The target is a fimbrial biogenesis chaperone from Escherichia coli.

Target sequence: MQLAIRSRIKFFFRPAHLKLTPNDAYLKVTWHQEEGRIKAVNPTPYYITYNKIAVDQNKHLTPVEHGGMIPPFSSTVFALKGRTAPASKVSWVIVNDYGGYQQGESVLE

Starting nanobody, numbered sequentially rather than by an antibody scheme: QVQLVESGGGLVQVGGSLRLSCVVSGSVDIMVLIGWYRQAPGKRREMVADILNGGTTDYAGSVKGRFTISRDNAKKTSYLQMNNVKPEDTGVYYCRLIISKSYWGQGTQVTVSS

Structure prediction before any mutation:
Amino acid sequence: MQLAIRSRIKFFFRPAHLKLTPNDAYLKVTWHQEEGRIKAVNPTPYYITYNKIAVDQNKHLTPVEHGGMIPPFSSTVFALKGRTAPASKVSWVIVNDYGGYQQGESVLE
Amino acid sequence: QVQLVESGGGLVQVGGSLRLSCVVSGSVDIMVLIGWYRQAPGKRREMVADILNGGTTDYAGSVKGRFTISRDNAKKTSYLQMNNVKPEDTGVYYCRLIISKSYWGQGTQVTVSS
């Protein structure tokens, strides 16, 4: 049953005193390798949507089974499509607020 | 500064119970993910359990059904209830808080004896 995502409000009220913008939220996400999966933690008040995610071992990419989004103040677990040795980098592509794609990489703990 | 202090460790007999506590102090608005890791001598530190701000829990397979994680946001505290403990549960238990970065406690020893 996949109805819950469609019923979620895309926008939520941001308090005026927050300095972080949606374009910067992906910079705050932390990434943690676990056996056969990675856990991403979103400490911001914004949804962050990933078009692509992969464990990156010297440009050899092991993608996740299913991309998706990380809700505010929450975490999402992404199962990997294959086995990996411990790695130090995750590569990703986000959908920014302008409907475009932005790619980058982060430390994988 | 953010500090995590674990307590409640000690000696427990096989099949017994023990409750660990982790108190978070310092400037933290939302404890996004708080949890417990453990390390036995000669082994890598491994995740045991964690709990999101909204209450959703995650457990390592080896402790599922025996351990229960909880949190009290008003007290900035996480609890790990360890039931039916086994010799394999022996190790140093670390509290971990993950927000924009990770914070670790100093650890508390749990020793399971027969």

The structures and binding effects here are all computed predictions, so experiments could tell a different story.

The first variant changes the binder's aspartate 58 to serine, in CDR2, and we'd expect it to bind more weakly than the starting design. Asp58 forms salt bridges with the target's Arg37 and Lys39, despite the like charge of nearby Glu34. With serine, the binder can't be reliably placed, which suggests the acid earns its spot. The starting design remains our reference, the best so far.

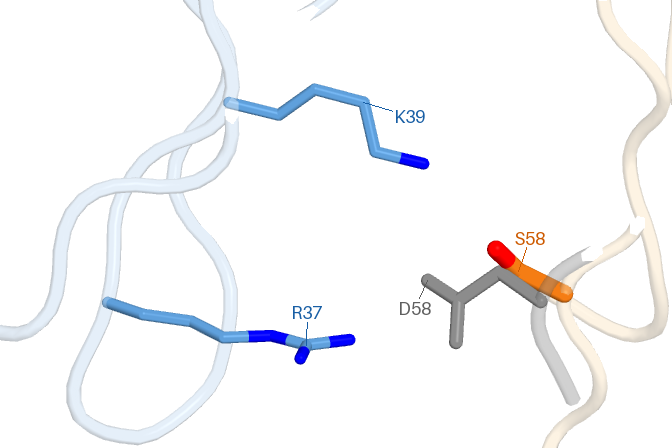
Aspartate 58 to serine, with the old side chain in gray, the new one in orange, and the target's Arg37 and Lys39 in blue. These views use one predicted model apiece and draw its polar contacts as dashes; only those that persist from model to model count as bonds in the text.

Against the reference, swapping lysine 101 to asparagine in CDR3 likely ties on predicted binding. Lys101 only grazes the target's Thr30, and asparagine finds no lasting partner. Nearby, the binder's Ser100 settles against target Pro43, while its Ser102 loses a hydrogen bond to target Glu109. The swap isn't kept.

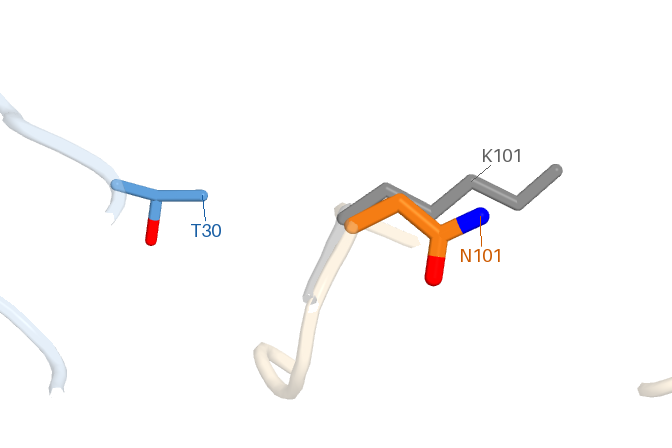
Lysine 101 to asparagine, beside the target's Thr30.

With leucine 52 to proline in CDR2 and isoleucine 98 to leucine in CDR3, the modelled complex is likely tighter than with the reference. Leu52 rested against the target's Ser74 and Ser75. Proline only brushes them, but the backbone of the binder's Gly54 gains a hydrogen bond to Ser74. Leu98 covers the target's His32 and Val41, as isoleucine did, while the binder's Arg96 and Ser102 lose their hydrogen bonds to His32 and Glu109, respectively. We can't credit either swap alone, and both enter the new reference.

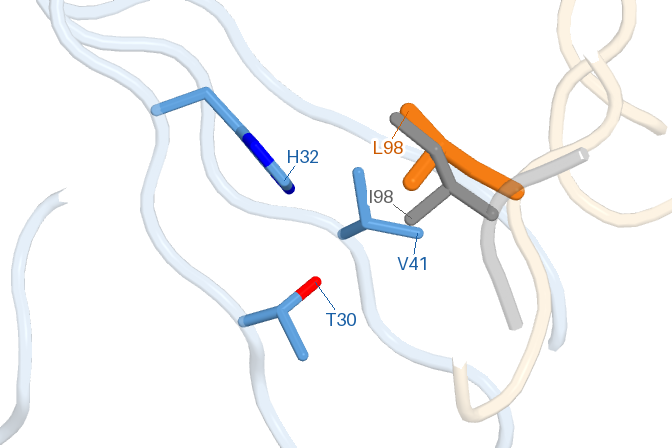
Isoleucine 98 to leucine, with the target's Thr30, His32 and Val41.

For the proline 52 to asparagine variant, we'd expect stronger binding than the reference's. Proline's ring offers no polar group to the target's Ser74 and Ser75. Asparagine's amide hydrogen bonds to both, and to the backbone of Ser75, which plausibly outweighs losing the bond from the binder's Gly54. Meanwhile, the binder's Ser100 replaces its Val32 against target Pro43. Asn52 is carried forward.

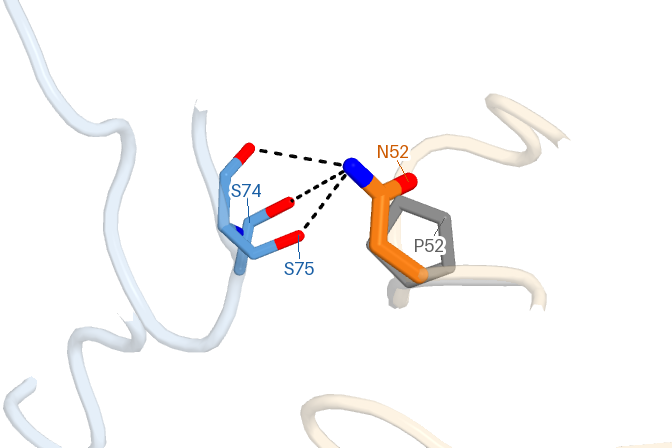
Proline 52 to asparagine, with the target's Ser74 and Ser75.

Against this reference, pairing aspartate 50 to asparagine with asparagine 52 to proline likely loses heavily on predicted binding. These CDR2 swaps remove the charge behind Asp50's salt bridge to target Lys39, along with the amide that bonds to the target's serines, and no dependable binding arrangement emerges. Proline was tolerated earlier with Asp50 present, so the lost charge probably adds to the damage. Neither swap stays.

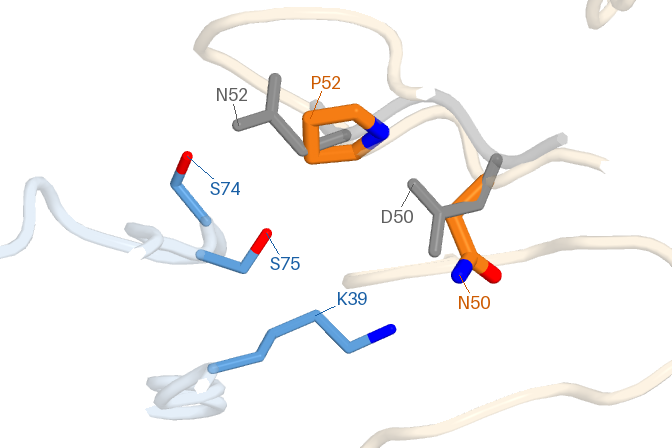
Aspartate 50 to asparagine and asparagine 52 to proline, with the target's Lys39, Ser74 and Ser75.

The modelled complex with isoleucine 30 to valine, in CDR1, is likely about as tight as the reference's. Both side chains lean on Phe73, in a target loop. Valine is a carbon smaller but also branches right next to the backbone, and that seems enough for this contact. The reference keeps Ile30.

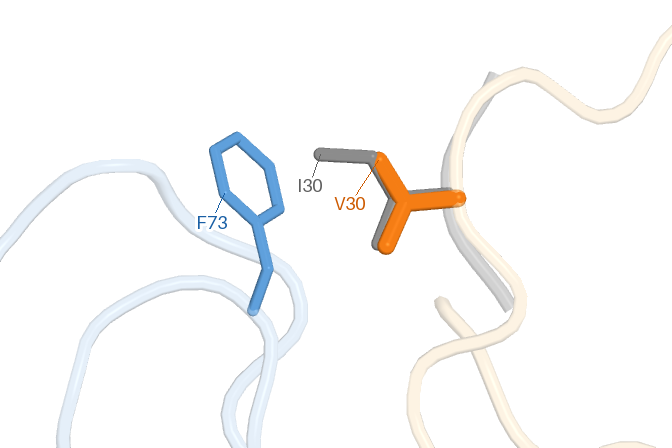
Isoleucine 30 to valine, beside the target's Phe73.

For the variant combining leucine 33 to proline in CDR1 with isoleucine 99 to leucine in CDR3, we'd expect far weaker binding than the reference's. Leu33 lies against the target's Lys39, while Ile99 skims its Thr30, Val41 and Pro43. The variant's placement is too uncertain to read contacts from. Proline could distort the binder's backbone, but the effects of these swaps can't be separated, and both are dropped.

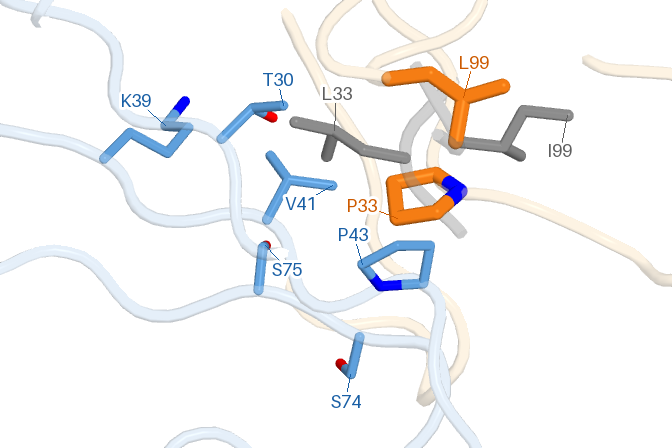
Leucine 33 to proline and isoleucine 99 to leucine, laid onto the earlier design's pose, with the target's Thr30, Lys39, Val41, Pro43, Ser74 and Ser75.

Against the reference, isoleucine 30 to phenylalanine likely loses on predicted binding. The ring keeps isoleucine's contact with the target's Phe73 and also reaches its Phe13. An added aromatic contact looks attractive, so the contacts alone don't explain the loss. Perhaps a compact side chain simply fits here more comfortably.

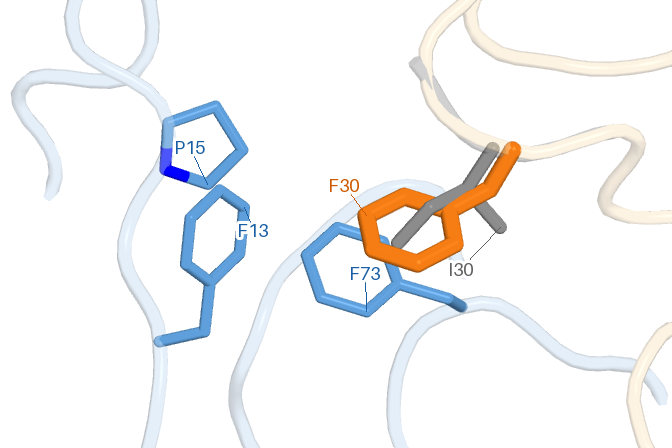
Isoleucine 30 to phenylalanine, with the target's Phe13, Pro15 and Phe73.

With asparagine 52 to isoleucine, the modelled complex is likely far looser than with the reference. A hydrocarbon side chain can't hydrogen bond to the target's Ser74 and Ser75, and this one hardly meets them. The binder's Asn53 also loses its bond to the backbone of target Phe73. Its Arg96 regains a bond to target His32, but that apparently can't make up for the disruption in CDR2.

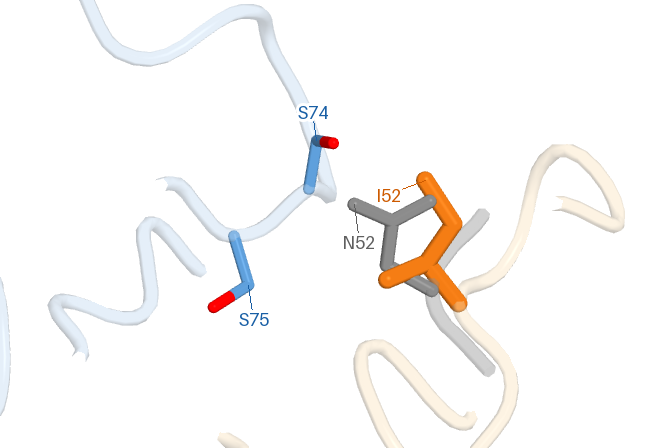
Asparagine 52 to isoleucine, with the target's Ser74 and Ser75.

For isoleucine 30 to valine together with asparagine 53 to phenylalanine in CDR2, we'd expect weaker binding than the reference's. Val30 still meets the target's Phe73. Phe53 leans on that residue too, but gives up asparagine's hydrogen bond to its backbone and the contact with target Ser74. Since valine alone made little difference, the swap at 53 is the likelier cause.

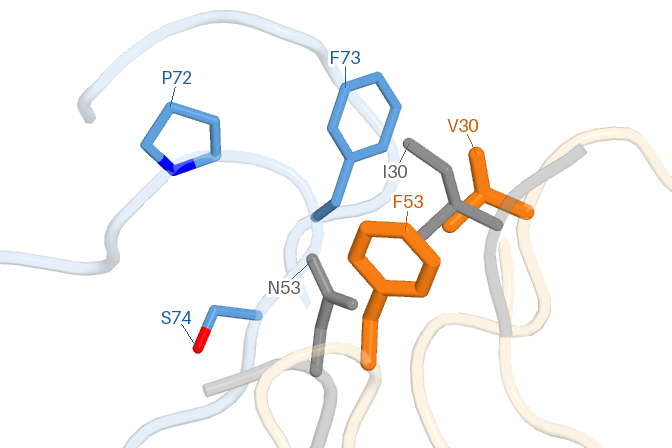
Isoleucine 30 to valine and asparagine 53 to phenylalanine, with the target's Pro72, Phe73 and Ser74.

Against the reference, serine 100 to alanine in CDR3 likely ties on predicted binding. Either small side chain sits against the target's Pro43. Proline's ring is nonpolar, so serine's hydroxyl probably adds little to that contact. With no clear gain, Ser100 stays.

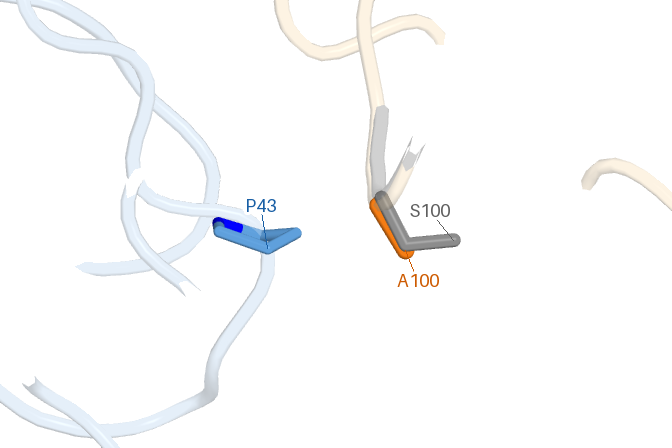
Serine 100 to alanine, beside the target's Pro43.

The modelled complex bearing isoleucine 30 to methionine is likely much looser than the reference's. Methionine still touches the target's Phe73, but the binder's Asn53 loses its hydrogen bond to that residue's backbone. A longer, more flexible side chain may unsettle the spot where CDR1 and CDR2 share this target loop.

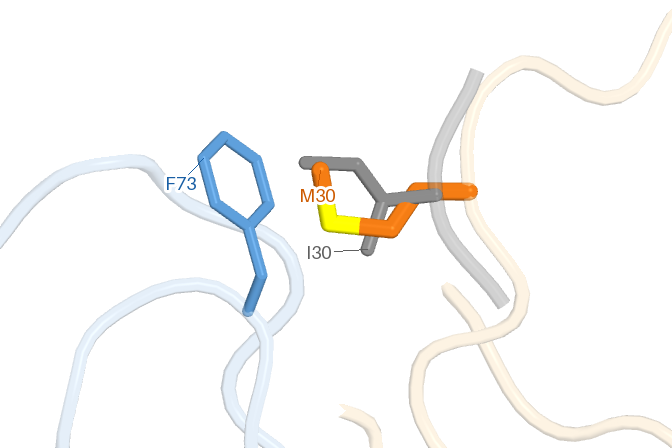
Isoleucine 30 to methionine, beside the target's Phe73.

For the isoleucine 99 to asparagine variant, we'd expect stronger binding than the reference's. Old and new side chains alike make only glancing contact with the target's Thr30, Val41 and Pro43, so the contacts don't account for the gain. A polar residue may be more at home at the rim of the interface, though that is a guess. Asn99 joins Asn52 and Leu98 in the reference.

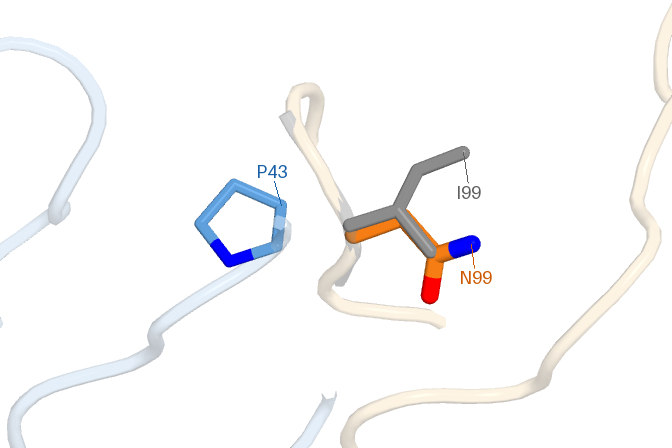
Isoleucine 99 to asparagine, near the target's Pro43.

Against the updated reference, lysine 101 to asparagine likely ties on predicted binding. Neither residue holds a consistent contact with the target. Elsewhere, the binder's Arg96 gains a salt bridge to target Glu109, while its Asn53 and Ser100 ease away from Ser74 and Pro43. Position 101 again seems to matter little, and lysine stays.

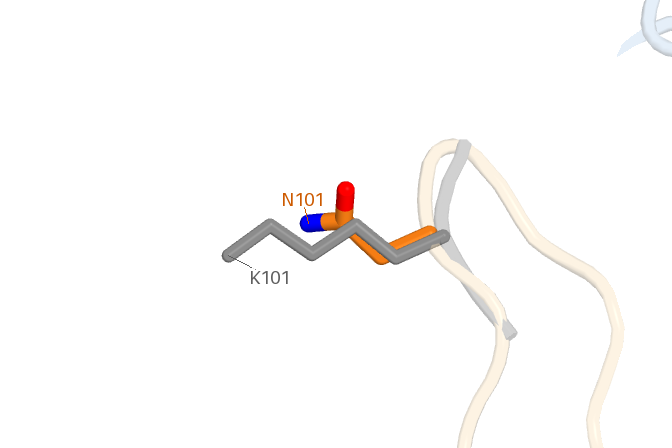
Lysine 101 to asparagine, with no target residue close enough to draw.

With leucine 33 to methionine, the modelled complex is likely far looser than with the reference. Methionine keeps leucine's contact with the target's Lys39 and extends to its Val41. However, the binder's Asn52 loses its bond to the backbone of target Ser75, and Asn53 no longer rests on target Ser74. The extra reach may come at the expense of CDR2's fit.

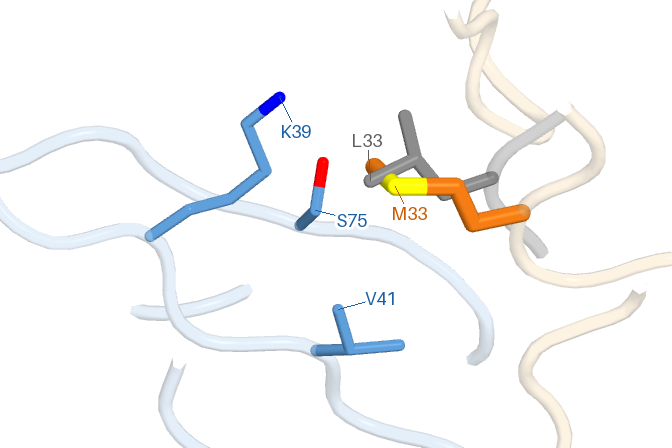
Leucine 33 to methionine, with the target's Lys39, Val41 and Ser75.

For the leucine 33 to phenylalanine variant, we'd expect much weaker binding than the reference's. Where leucine nestled against the target's Lys39, there is now a broad, rigid ring, and the binder has no convincing position on the target. Crowding is a reasonable guess, but there are no trustworthy new contacts to check it against.

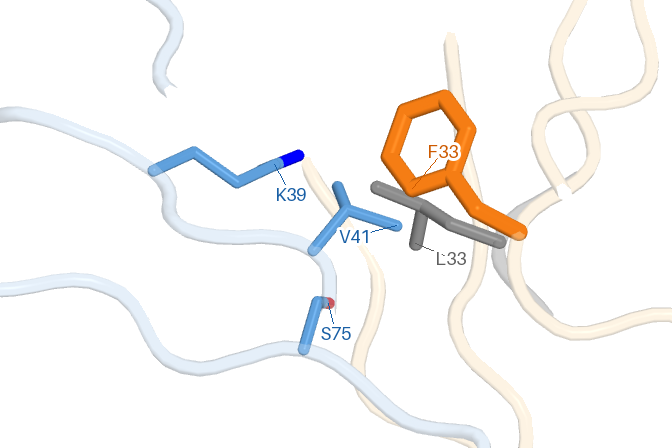
Leucine 33 to phenylalanine, with the target's Lys39, Val41 and Ser75.

Against the reference, asparagine 53 to tyrosine likely loses on predicted binding. Asparagine bonds to the backbone of the target's Phe73 and lies against its Ser74, whereas tyrosine merely brushes Phe73. The binder's neighbouring Asn52 also loses its bond to the backbone of target Ser75. As with phenylalanine, a ring seems a poor substitute for the small amide.

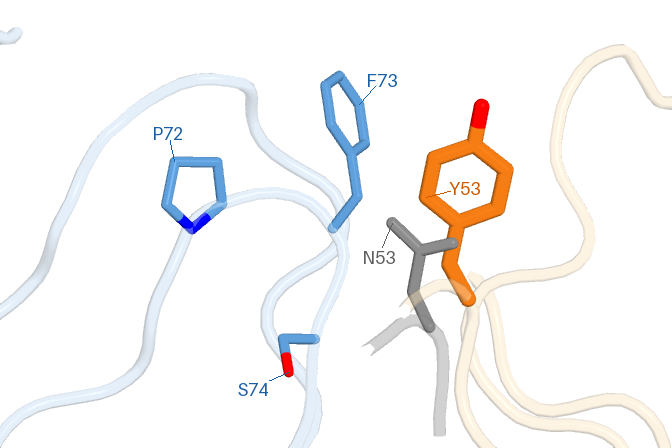
Asparagine 53 to tyrosine, with the target's Pro72, Phe73 and Ser74.

The modelled complex with leucine 33 to isoleucine is likely far looser than the reference's. Isoleucine has the same atoms but branches closer to the backbone, and it leaves the target's Lys39 for Val41 and Ser75. Taken with the other swaps here, this suggests that leucine's particular shape matters, and that being hydrophobic isn't enough.

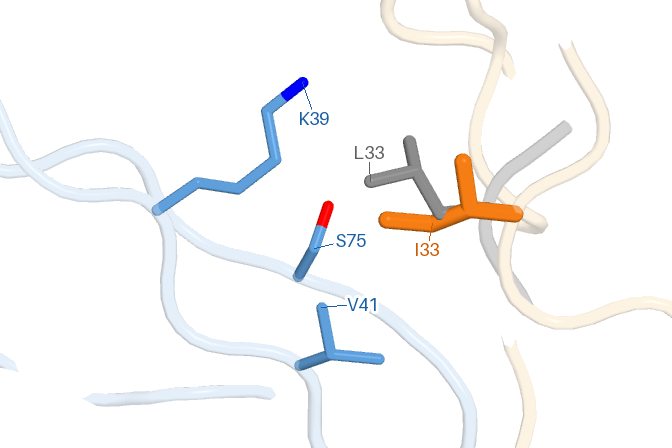
Leucine 33 to isoleucine, with the target's Lys39, Val41 and Ser75.

For the asparagine 52 to serine variant, we'd expect far weaker binding than the reference's. Serine is polar but apparently too short to reproduce asparagine's hydrogen bonds, and it only skims the target's Ser74 and Ser75. The binder's Asn53 now leans on target Phe73, losing both its bond to that residue's backbone and its contact with Ser74.

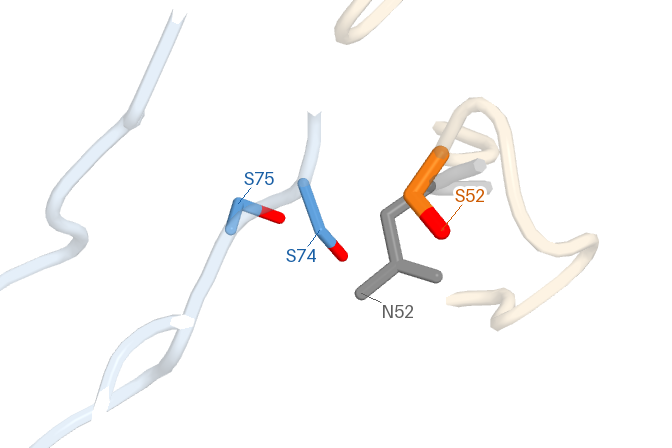
Asparagine 52 to serine, with the target's Ser74 and Ser75.

The best design overall carries leucine 52 to asparagine, isoleucine 98 to leucine and isoleucine 99 to asparagine. It is predicted to bind far better than the starting nanobody, with moderate confidence in the modelled interface.

Final sequence: QVQLVESGGGLVQVGGSLRLSCVVSGSVDIMVLIGWYRQAPGKRREMVADINNGGTTDYAGSVKGRFTISRDNAKKTSYLQMNNVKPEDTGVYYCRLLNSKSYWGQGTQVTVSS

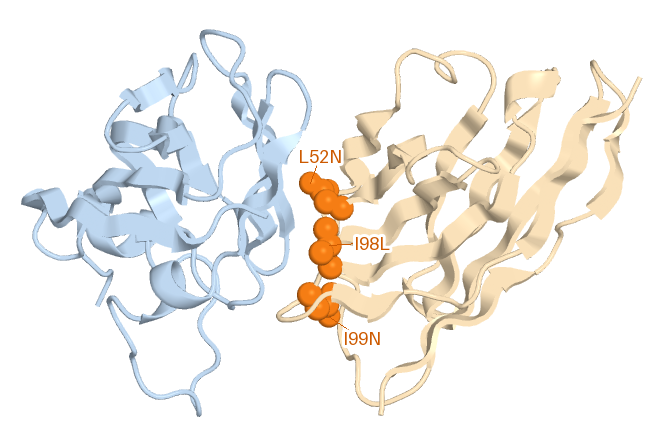
The whole final complex, with the target in pale blue, the binder in pale orange, and side chains that differ from the start as orange spheres.

So what does this target want from a binder? The predictions favor a polar CDR2, with Asn52 hydrogen bonding to the target's Ser74 and Ser75, and Asn53 to the backbone of its Phe73. They also favor an acid at binder position 58, facing the target's Arg37 and Lys39, and probably another at 50, facing Lys39.

In CDR1 they favor hydrophobic side chains of the right shape: isoleucine or valine at 30 against target Phe73, and leucine at 33 against target Lys39. The binder's Val32 and Leu98 add nonpolar contact around target Val41, though Val32 was never varied and Leu98 never tested alone. In CDR3, asparagine is preferred to isoleucine at 99, while 100 tolerates alanine and 101 tolerates asparagine.

The predictions argue against neutralizing the acids, replacing Leu33 or Asn52, putting an aromatic ring at 53, or using a longer or bulkier side chain at 30. Extra nonpolar contact tends to be a poor trade here when it costs CDR2 its hydrogen bonds.